Side-chain substitutions in a minibinder against a bacterial GCN5 N-acetyltransferase

The binder covers a surface of the bacterial N-acetyltransferase GCN5 formed by an N-terminal strand, a helix and neighbouring loops. Nonpolar side chains lie near its middle, with charged ones around the rim. All structures and binding effects described here are computed, and none is measured.

Target sequence: MASNNLYITKLSKSHNLKNFDCGNSDLNNYLNKYALKNQQSDSSTTYVACLESDVIGYYIITVASVIHENAPPRISKGLPKYPIPVALLARLAVSKEFQKRGIGRGLLKNCLIRVNQASDLIGIRALLVHAKDENARGWYQQFDFEPSPTDPLHLFLMLKDIRAMLES

Starting binder sequence: MITFREVFEALDELGDEELAKEFMWYAAEVKARNFDELYSKLDEKGRKVLEKIKSLVEERRRR

Backbone model:
């Protein structure tokens, strides 16, 4: 069957990562050197956007916890004082060749779908993202992510808002 | 048969960034092996977006 597919799937050994270039060397190196290793050691999971045989984007999710003071009040309200359980979108990158074509938005939606699915199995209050700069912060805010009161580059999207977004 | 590379080429030449964002929002929803399978798996909203995409691809092919 001739492959002309477009899909987002879990990273595997069969994916060819050699030519991935998003324009940021740290993000390129993470995918090439650490992503599969960290997945195999159960410290994070990497999802890749594939166009035919090419990896054109990726994101990484894992778990984290956040002290109440670092979370927006809407997220911390009504919870025990223990650290708040969150999913963490640790990295998201799109190949330079495919930027400005909606790939990042597709990757984010795929992430939201998987976080919602995971929340059926374990406690997850919100999705946390670490935006690298003010431009990335603005991009995430378009999806109603709320900044942390203590770090404007740490943004949260409450699980119930994720569910509402996926329903529309 | 429409390929996803043709979709991105048509979006670059004849479409816009907002249509590309809509396309990817729906394409991320399901696993599909090709454009036609993607169309068959989407709801009415997603299908309307793909119909716009198809029109762009066909317009590009005529040039």
């Amino acid at each position: 069957m001739a492959s002309n597919n477009l899909y987002i799937t879990k990273l595997s050994k069969s994916h060819n990562l050699k030519n991935f270039d998003c324009g940021n060397s740290d993000l390129n190196n993470y995918l090439n050197k650490y992503a599969l290793k960290n997945q195999q050691s159960d410290s994070s999971t990497t999802y890749v956007a594939c166009l035919e045989s090419d990896v054109i984007g990726y994101y990484i999710i894992t778990v984290a916890s956040v002290i109440h003071e670092n979370a927006p009040p809407r997220i911390s309200k009504g919870l025990p004082k223990y650290p708040i359980p969150v999913a963490l979108l640790a990295r998201l990158a799109v190949s330079k060749e495919f930027q400005k074509r909606g790939i990042g938005r597709g990757l984010l939606k795929n992430c939201l779908i998987r976080v919602n699915q995971a929340s059926d199995l374990i406690g997850i209050r919100a999705l946390l993202v670490h935006a690298k700069d003010e431009n990335a912060r603005g991009w995430y805010q378009q999806f109603d992510f709320e900044p942390s009161p203590t770090d404007p580059l740490h943004l949260f999207l409450m699980l119930k808002d994720i569910r509402a977004m996926l329903e529309s | 048969m429409i390929t996803f590379r043709e979709v991105f080429e048509a979006l670059d030449e004849l479409g816009d960034e907002e249509l590309a964002k809509e396309f990817m929002w729906y394409a991320a929803e399901v696993k599909a092996r090709n454009f036609d399978e993607l169309y068959s798996k989407l709801d009415e909203k997603g299908r309307k977006v793909l119909e716009k995409i198809k029109s762009l691809v066909e317009e590009r092919r005529r040039r």

At the start, the binder's first two helices supply most of the contacts. Its F4, F8, F23 and M24 gather around target L6, and its W25 rests on target R105, K109 and M165. Each mutant is made from, and compared with, the best binder so far, called the working design. Substitutions always refer to the binder.

1. What M24V does is sharply reduce predicted binding. The methionine, in the second helix, lies against target L6, G102, I103 and G106, whereas the valine mutant cannot be placed on the target with confidence. A short, branched side chain probably fails to fill the space left by the two glycines.

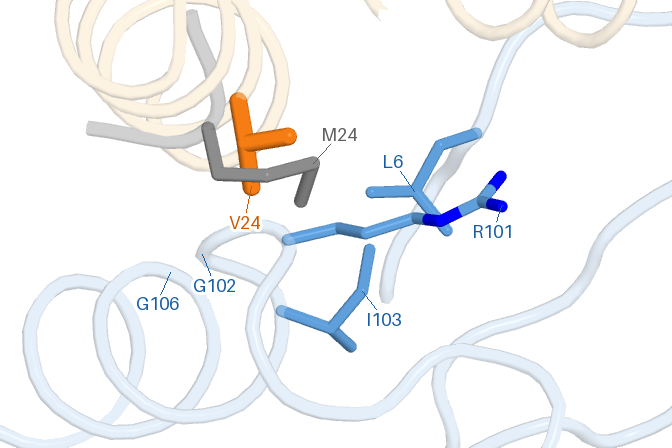
M24V beside target L6, G102, I103 and G106, with the old side chain gray, the new one orange and target residues blue. Dashes in these pictures mark polar contacts in a single prediction; a bond that most other predictions lack is treated as absent in the text.

2. Carrying K21E/N34S, the modelled complex appears more stable than that of the working design. Binder K21, in the second helix, places a positive charge against target R105; glutamate keeps the contact and adds a salt bridge. Loop position 34 only grazes target N4 with either residue. The charge reversal is the likelier cause, although this pair cannot separate the two. Both substitutions are carried forward.

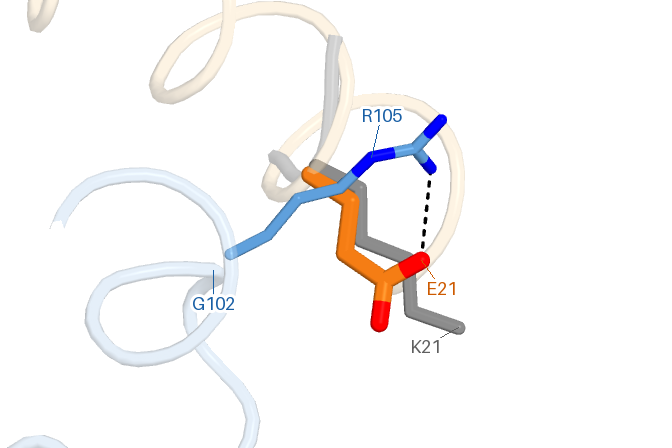
K21E with target G102 and R105.

3. If K31F is made, the working design is predicted to remain much the better binder. The lysine, in the loop after the second helix, only brushes target Y7 and T9, while phenylalanine settles against Y7. This added aromatic contact does not explain the loss.

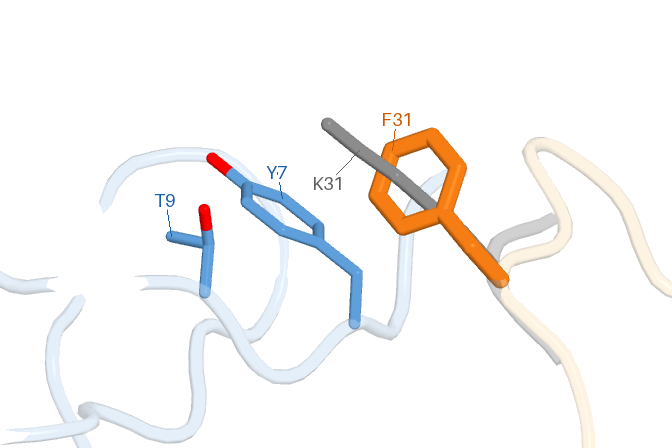
K31F with target Y7 and T9.

4. The predicted effect of A20G on binding is positive. The alanine, in the second helix, presses on target R101, whereas glycine only skims R101 and G102. Target R101 gives up its salt bridge with binder D12 but gains a contact with binder L11 and a hydrogen bond to the backbone of binder F8. Binder M24 also leaves target L6. Removing the methyl group may let the arginine settle more comfortably, and A20G joins the working design.

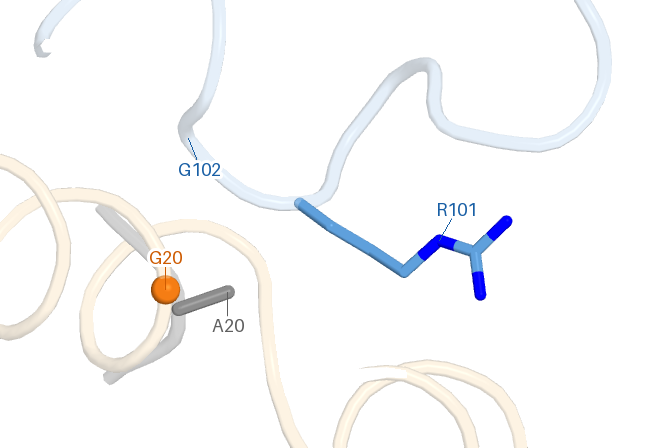
A20G with target R101 and G102.

5. R5K/A28D greatly weakens predicted binding. In the first helix, lysine stays on target L51 but trades the arginine's salt bridges with target E52 and D54 for one with E97. In the second, aspartate leaves the alanine's place on target G106 for Y7 and I8, hydrogen bonding to the I8 backbone. The whole binder shifts, perhaps because a charged group fits poorly against G106, but either substitution could be responsible.

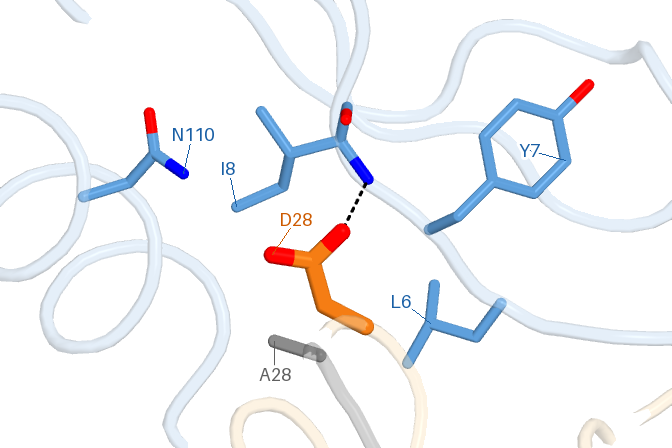
A28D with target L6, Y7, I8 and N110, the old binder laid onto the new pose.

6. With M1N/F8G, the modelled complex appears far less stable, and no reliable binding position emerges. Binder M1 has no lasting contact to lose. Binder F8, in the first helix, touches target L6, L51, F98, R101 and I103, so removing its ring probably empties the nonpolar centre of the interface.

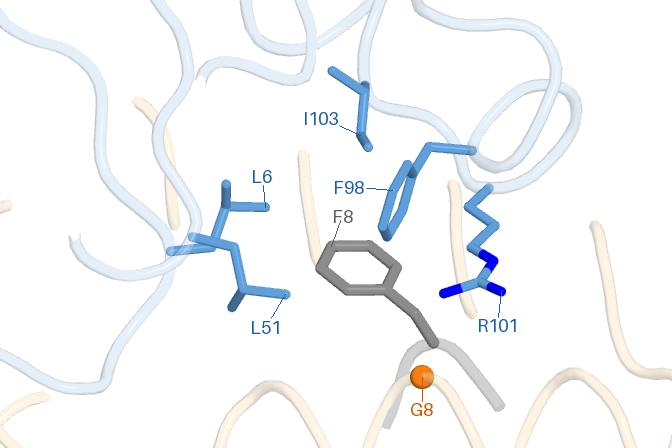
F8G with target L6, L51, F98, R101 and I103.

7. E21K leaves the working design far ahead in predicted binding. The restored lysine still touches target R105, but the salt bridge is gone, and target R101 returns to pairing with binder D12. Made alone, this reversal supports the inference that position 21 needs a negative charge opposite R105.

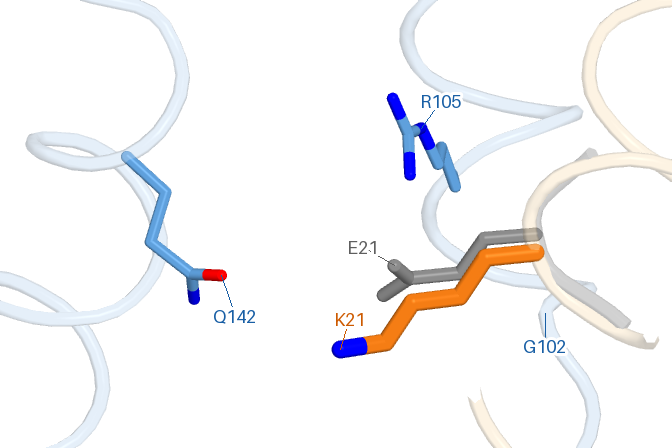
E21K with target G102 and R105.

8. The computed effect of F8L/K31Q is negative. Leucine retains target L51, F98 and I103 but no longer lies against L6 or R101. Binder F23 also loses target L6, while binder M24 regains it. Glutamine at position 31 makes only a glancing contact with target Y7. Leucine seems an incomplete replacement for the ring, though the glutamine may share the cost.

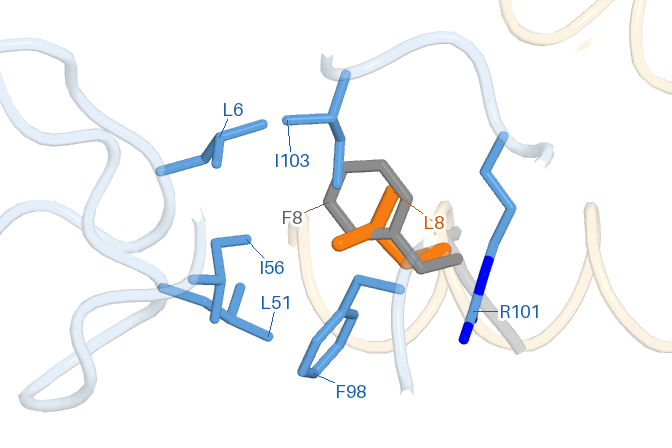
F8L with target L6, L51, F98, R101 and I103.

9. E9D/F23H lowers predicted binding severely, leaving the binder's placement uncertain. Binder E9, in the first helix, has only a marginal contact with target R101, whereas binder F23, in the second, rests on target L6. A more polar ring beside that leucine is a plausible cause, but the two substitutions are not tested separately.

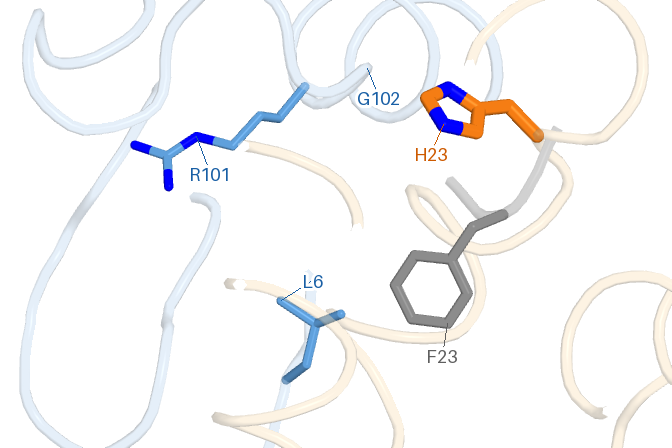
F23H with target L6, R101 and G102, the mutant laid onto the earlier design's pose.

10. Carrying K31M/R33Q, the complex is modelled as less stable than that of the working design. Methionine lies on target Y7, where the lysine now has no steady contact, and loop position 33 remains at the fringe of target N4 and N5. The backbone of binder A28 gains a hydrogen bond to target N110. These contacts leave the decline unexplained.

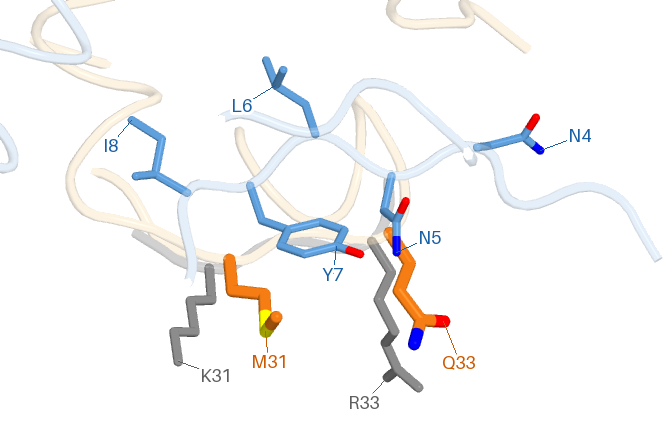
K31M/R33Q with target N4, N5 and Y7.

11. E29D/K45F is predicted roughly to match the working design. Aspartate, in the second helix, preserves the glutamate's salt bridge with target K109 and also touches target I113. Position 45, in the fourth helix, loses a faint contact with target S168. Either acid appears able to serve K109, and neither substitution is kept.

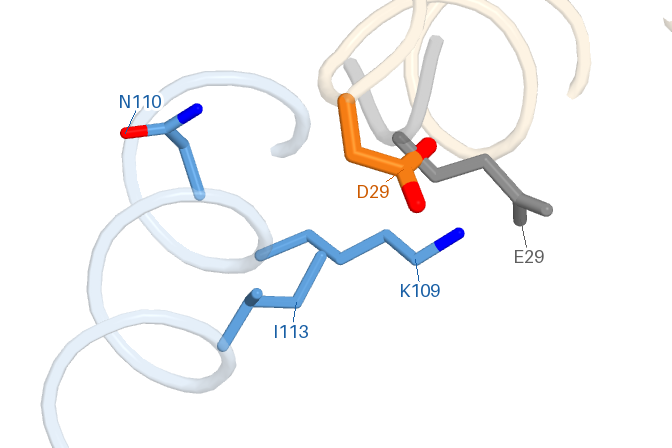
E29D with target K109, N110 and I113.

12. The predicted effect of R5P/K45E is strongly negative. Proline still touches target L51 but cannot form the arginine's salt bridges with E52 and D54, and it may also disturb the first helix. Glutamate at position 45 has no lasting target contact, which makes the proline the likelier cause.

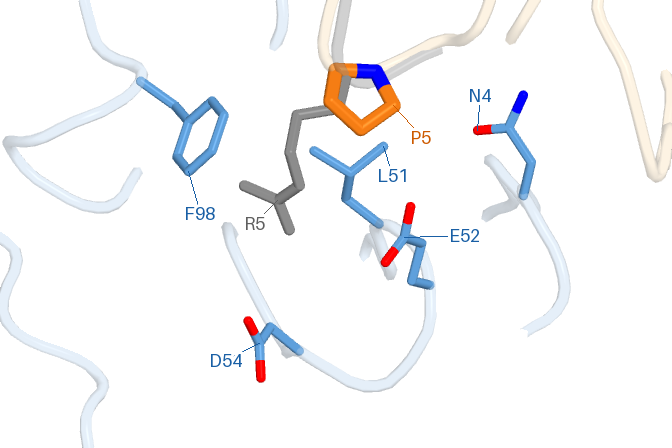
R5P with target L51, E52 and D54.

13. R5Y/E29D leaves predicted binding about as it was. Tyrosine gives up both salt bridges but lies against target L51 and E52, while aspartate again pairs with target K109. A new backbone hydrogen bond links binder R33 to target N4. The charge at position 5 thus seems dispensable here, perhaps because a broad ring compensates through packing. The working design is unchanged.

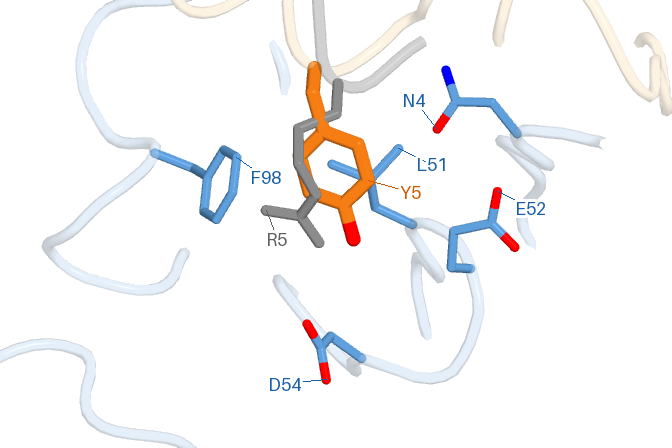
R5Y with target L51, E52 and D54.

14. With F8M, the modelled complex appears much less stable. Methionine keeps target F98, R101 and I103 but loses L6 and L51, and the return of binder M24 to target L6 does not make up the difference. This single substitution suggests that being nonpolar is not enough: the site favors the breadth and rigidity of the phenyl ring.

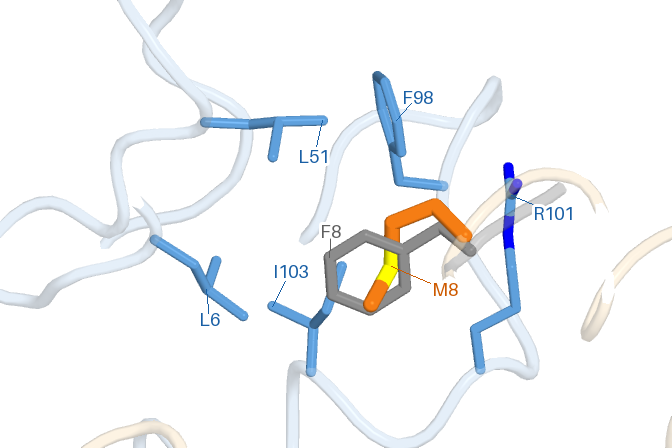
F8M with target L6, L51, F98, R101 and I103.

15. If K31N is made, the working design is predicted to be outperformed. Where lysine has no steady partner, asparagine lies on target Y7 and hydrogen bonds to the backbone of target I8. The bond from binder A28 to target N110 also appears, but it does so in mutant 10 without a net benefit. The short amide's reach to the strand backbone is the better explanation, since phenylalanine, methionine and glutamine make no such bond. K31N is carried forward.

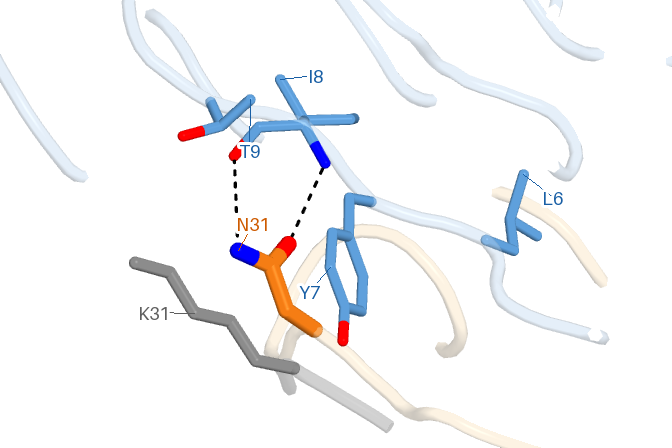
K31N with target Y7 and I8.

16. The computed effect of A32N/R33I is strongly negative. Binder A32, in the same loop, forms a backbone-to-backbone hydrogen bond with target L6. Asparagine keeps it and adds bonds to target N5 and Y7, while isoleucine, like the arginine before it, stays peripheral. However, binder F8 and F23 lose target L6, and binder N31 loses its packing on target Y7. The new polar contacts may come at the expense of better ones.

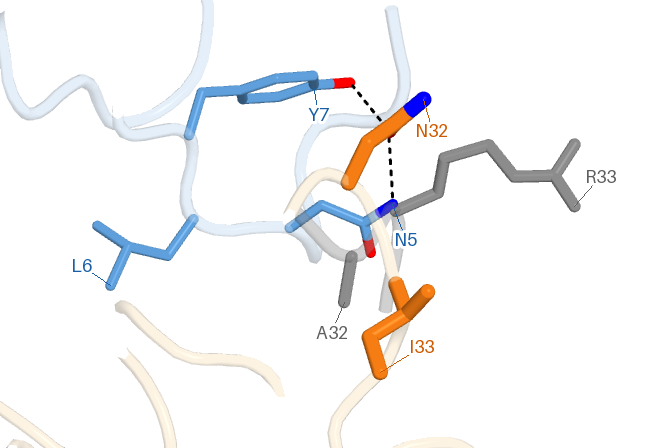
A32N/R33I with target N5, L6 and Y7.

17. A32R/R33L cuts predicted binding sharply. Arginine lies on target Y7, and the backbone bond to target L6 disappears, although the backbone of the new leucine bonds to target N4. Binder N31 no longer rests on target Y7, nor binder F23 on target L6. The long arginine may be pushing the loop out of place, but its effect is not isolated.

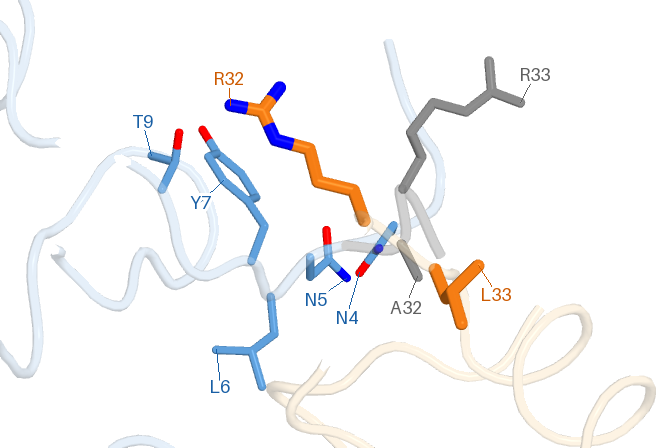
A32R/R33L with target N4, L6 and Y7.

18. Carrying A32E, the modelled complex appears far less stable than that of the working design. Glutamate loses the backbone bond to target L6 and only grazes N5 and L6. New contacts from binder A28 and E29 to the target helix do not compensate. Together with the two preceding mutants, this suggests that position 32 needs a small side chain.

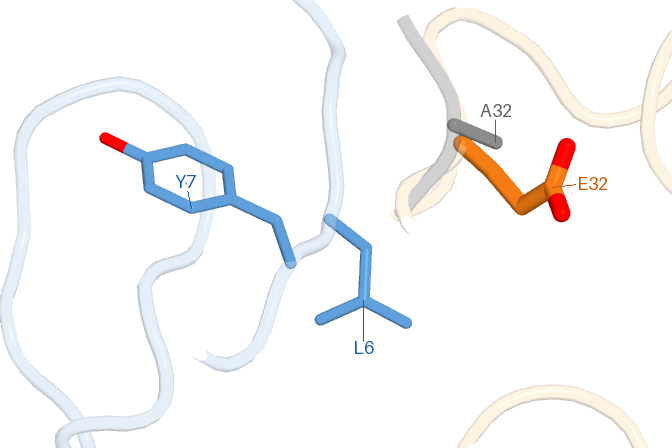
A32E with target L6 and Y7.

19. R5Q/A28S leaves the working design much the stronger predicted binder. Glutamine loses the salt bridges to target E52 and D54 and, unlike tyrosine, makes little contact with L51. Serine stays on target G106 and hydrogen bonds to its backbone, but the alanine's backbone bond to target N110 is lost. Either change could account for the decline.

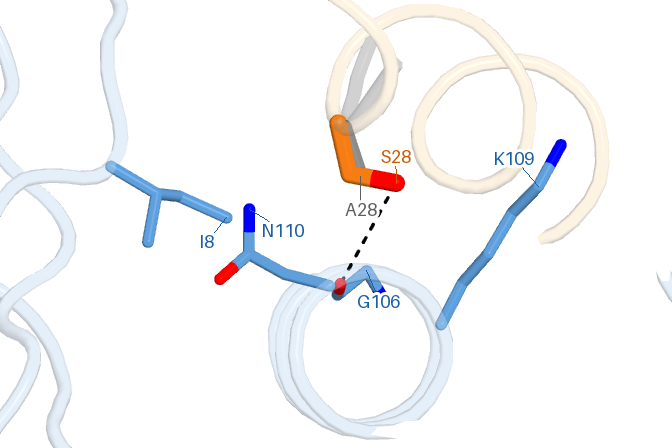
A28S with target G106, K109 and N110.

The best design overall is mutant 15, which carries A20G/K21E/K31N/N34S and is predicted, with a confidently modelled interface, to bind far better than the starting binder.

Final binder sequence: MITFREVFEALDELGDEELGEEFMWYAAEVNARSFDELYSKLDEKGRKVLEKIKSLVEERRRR

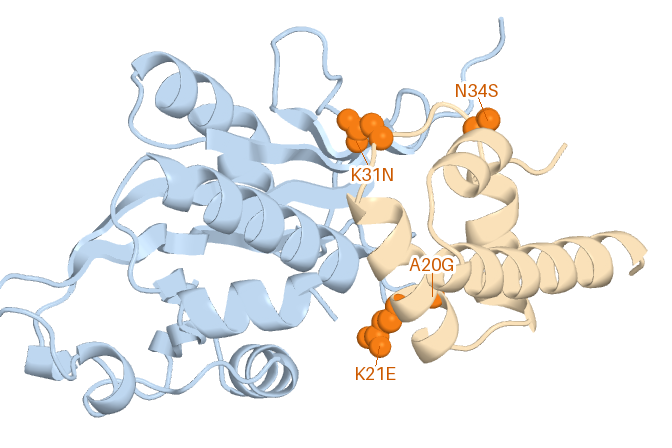
The final complex, with the target pale blue, the binder pale orange and the side chains that differ from the start as orange spheres.

The predictions favor a nonpolar centre with closely matched polar contacts around it. The centre calls for phenylalanine at binder position 8, among target L6, L51, F98 and I103, and methionine at 24, over target G102 and G106. Binder F23 is probably best kept against target L6. Binder F4 and W25 also contribute contacts, but neither is varied here.

Along the target helix, the models prefer glycine at binder position 20 beside target R101 and glutamate at 21 opposite R105, and they accept either acid at 29 opposite K109. Binder position 5 accepts arginine, and apparently tyrosine, near target L51 and E52. Along the target strand, asparagine at 31 reaches the I8 backbone, and alanine at 32 allows backbone pairing with L6.

The changes to avoid are lysine at binder position 21, loss of the ring at 8, valine at 24, and bulk at 31 or 32. Polar residues at 23 and 28, and lysine, proline or glutamine at 5, are also suspect, though they appear only in double mutants. Extra contacts bring little predicted benefit when they displace those already holding the interface.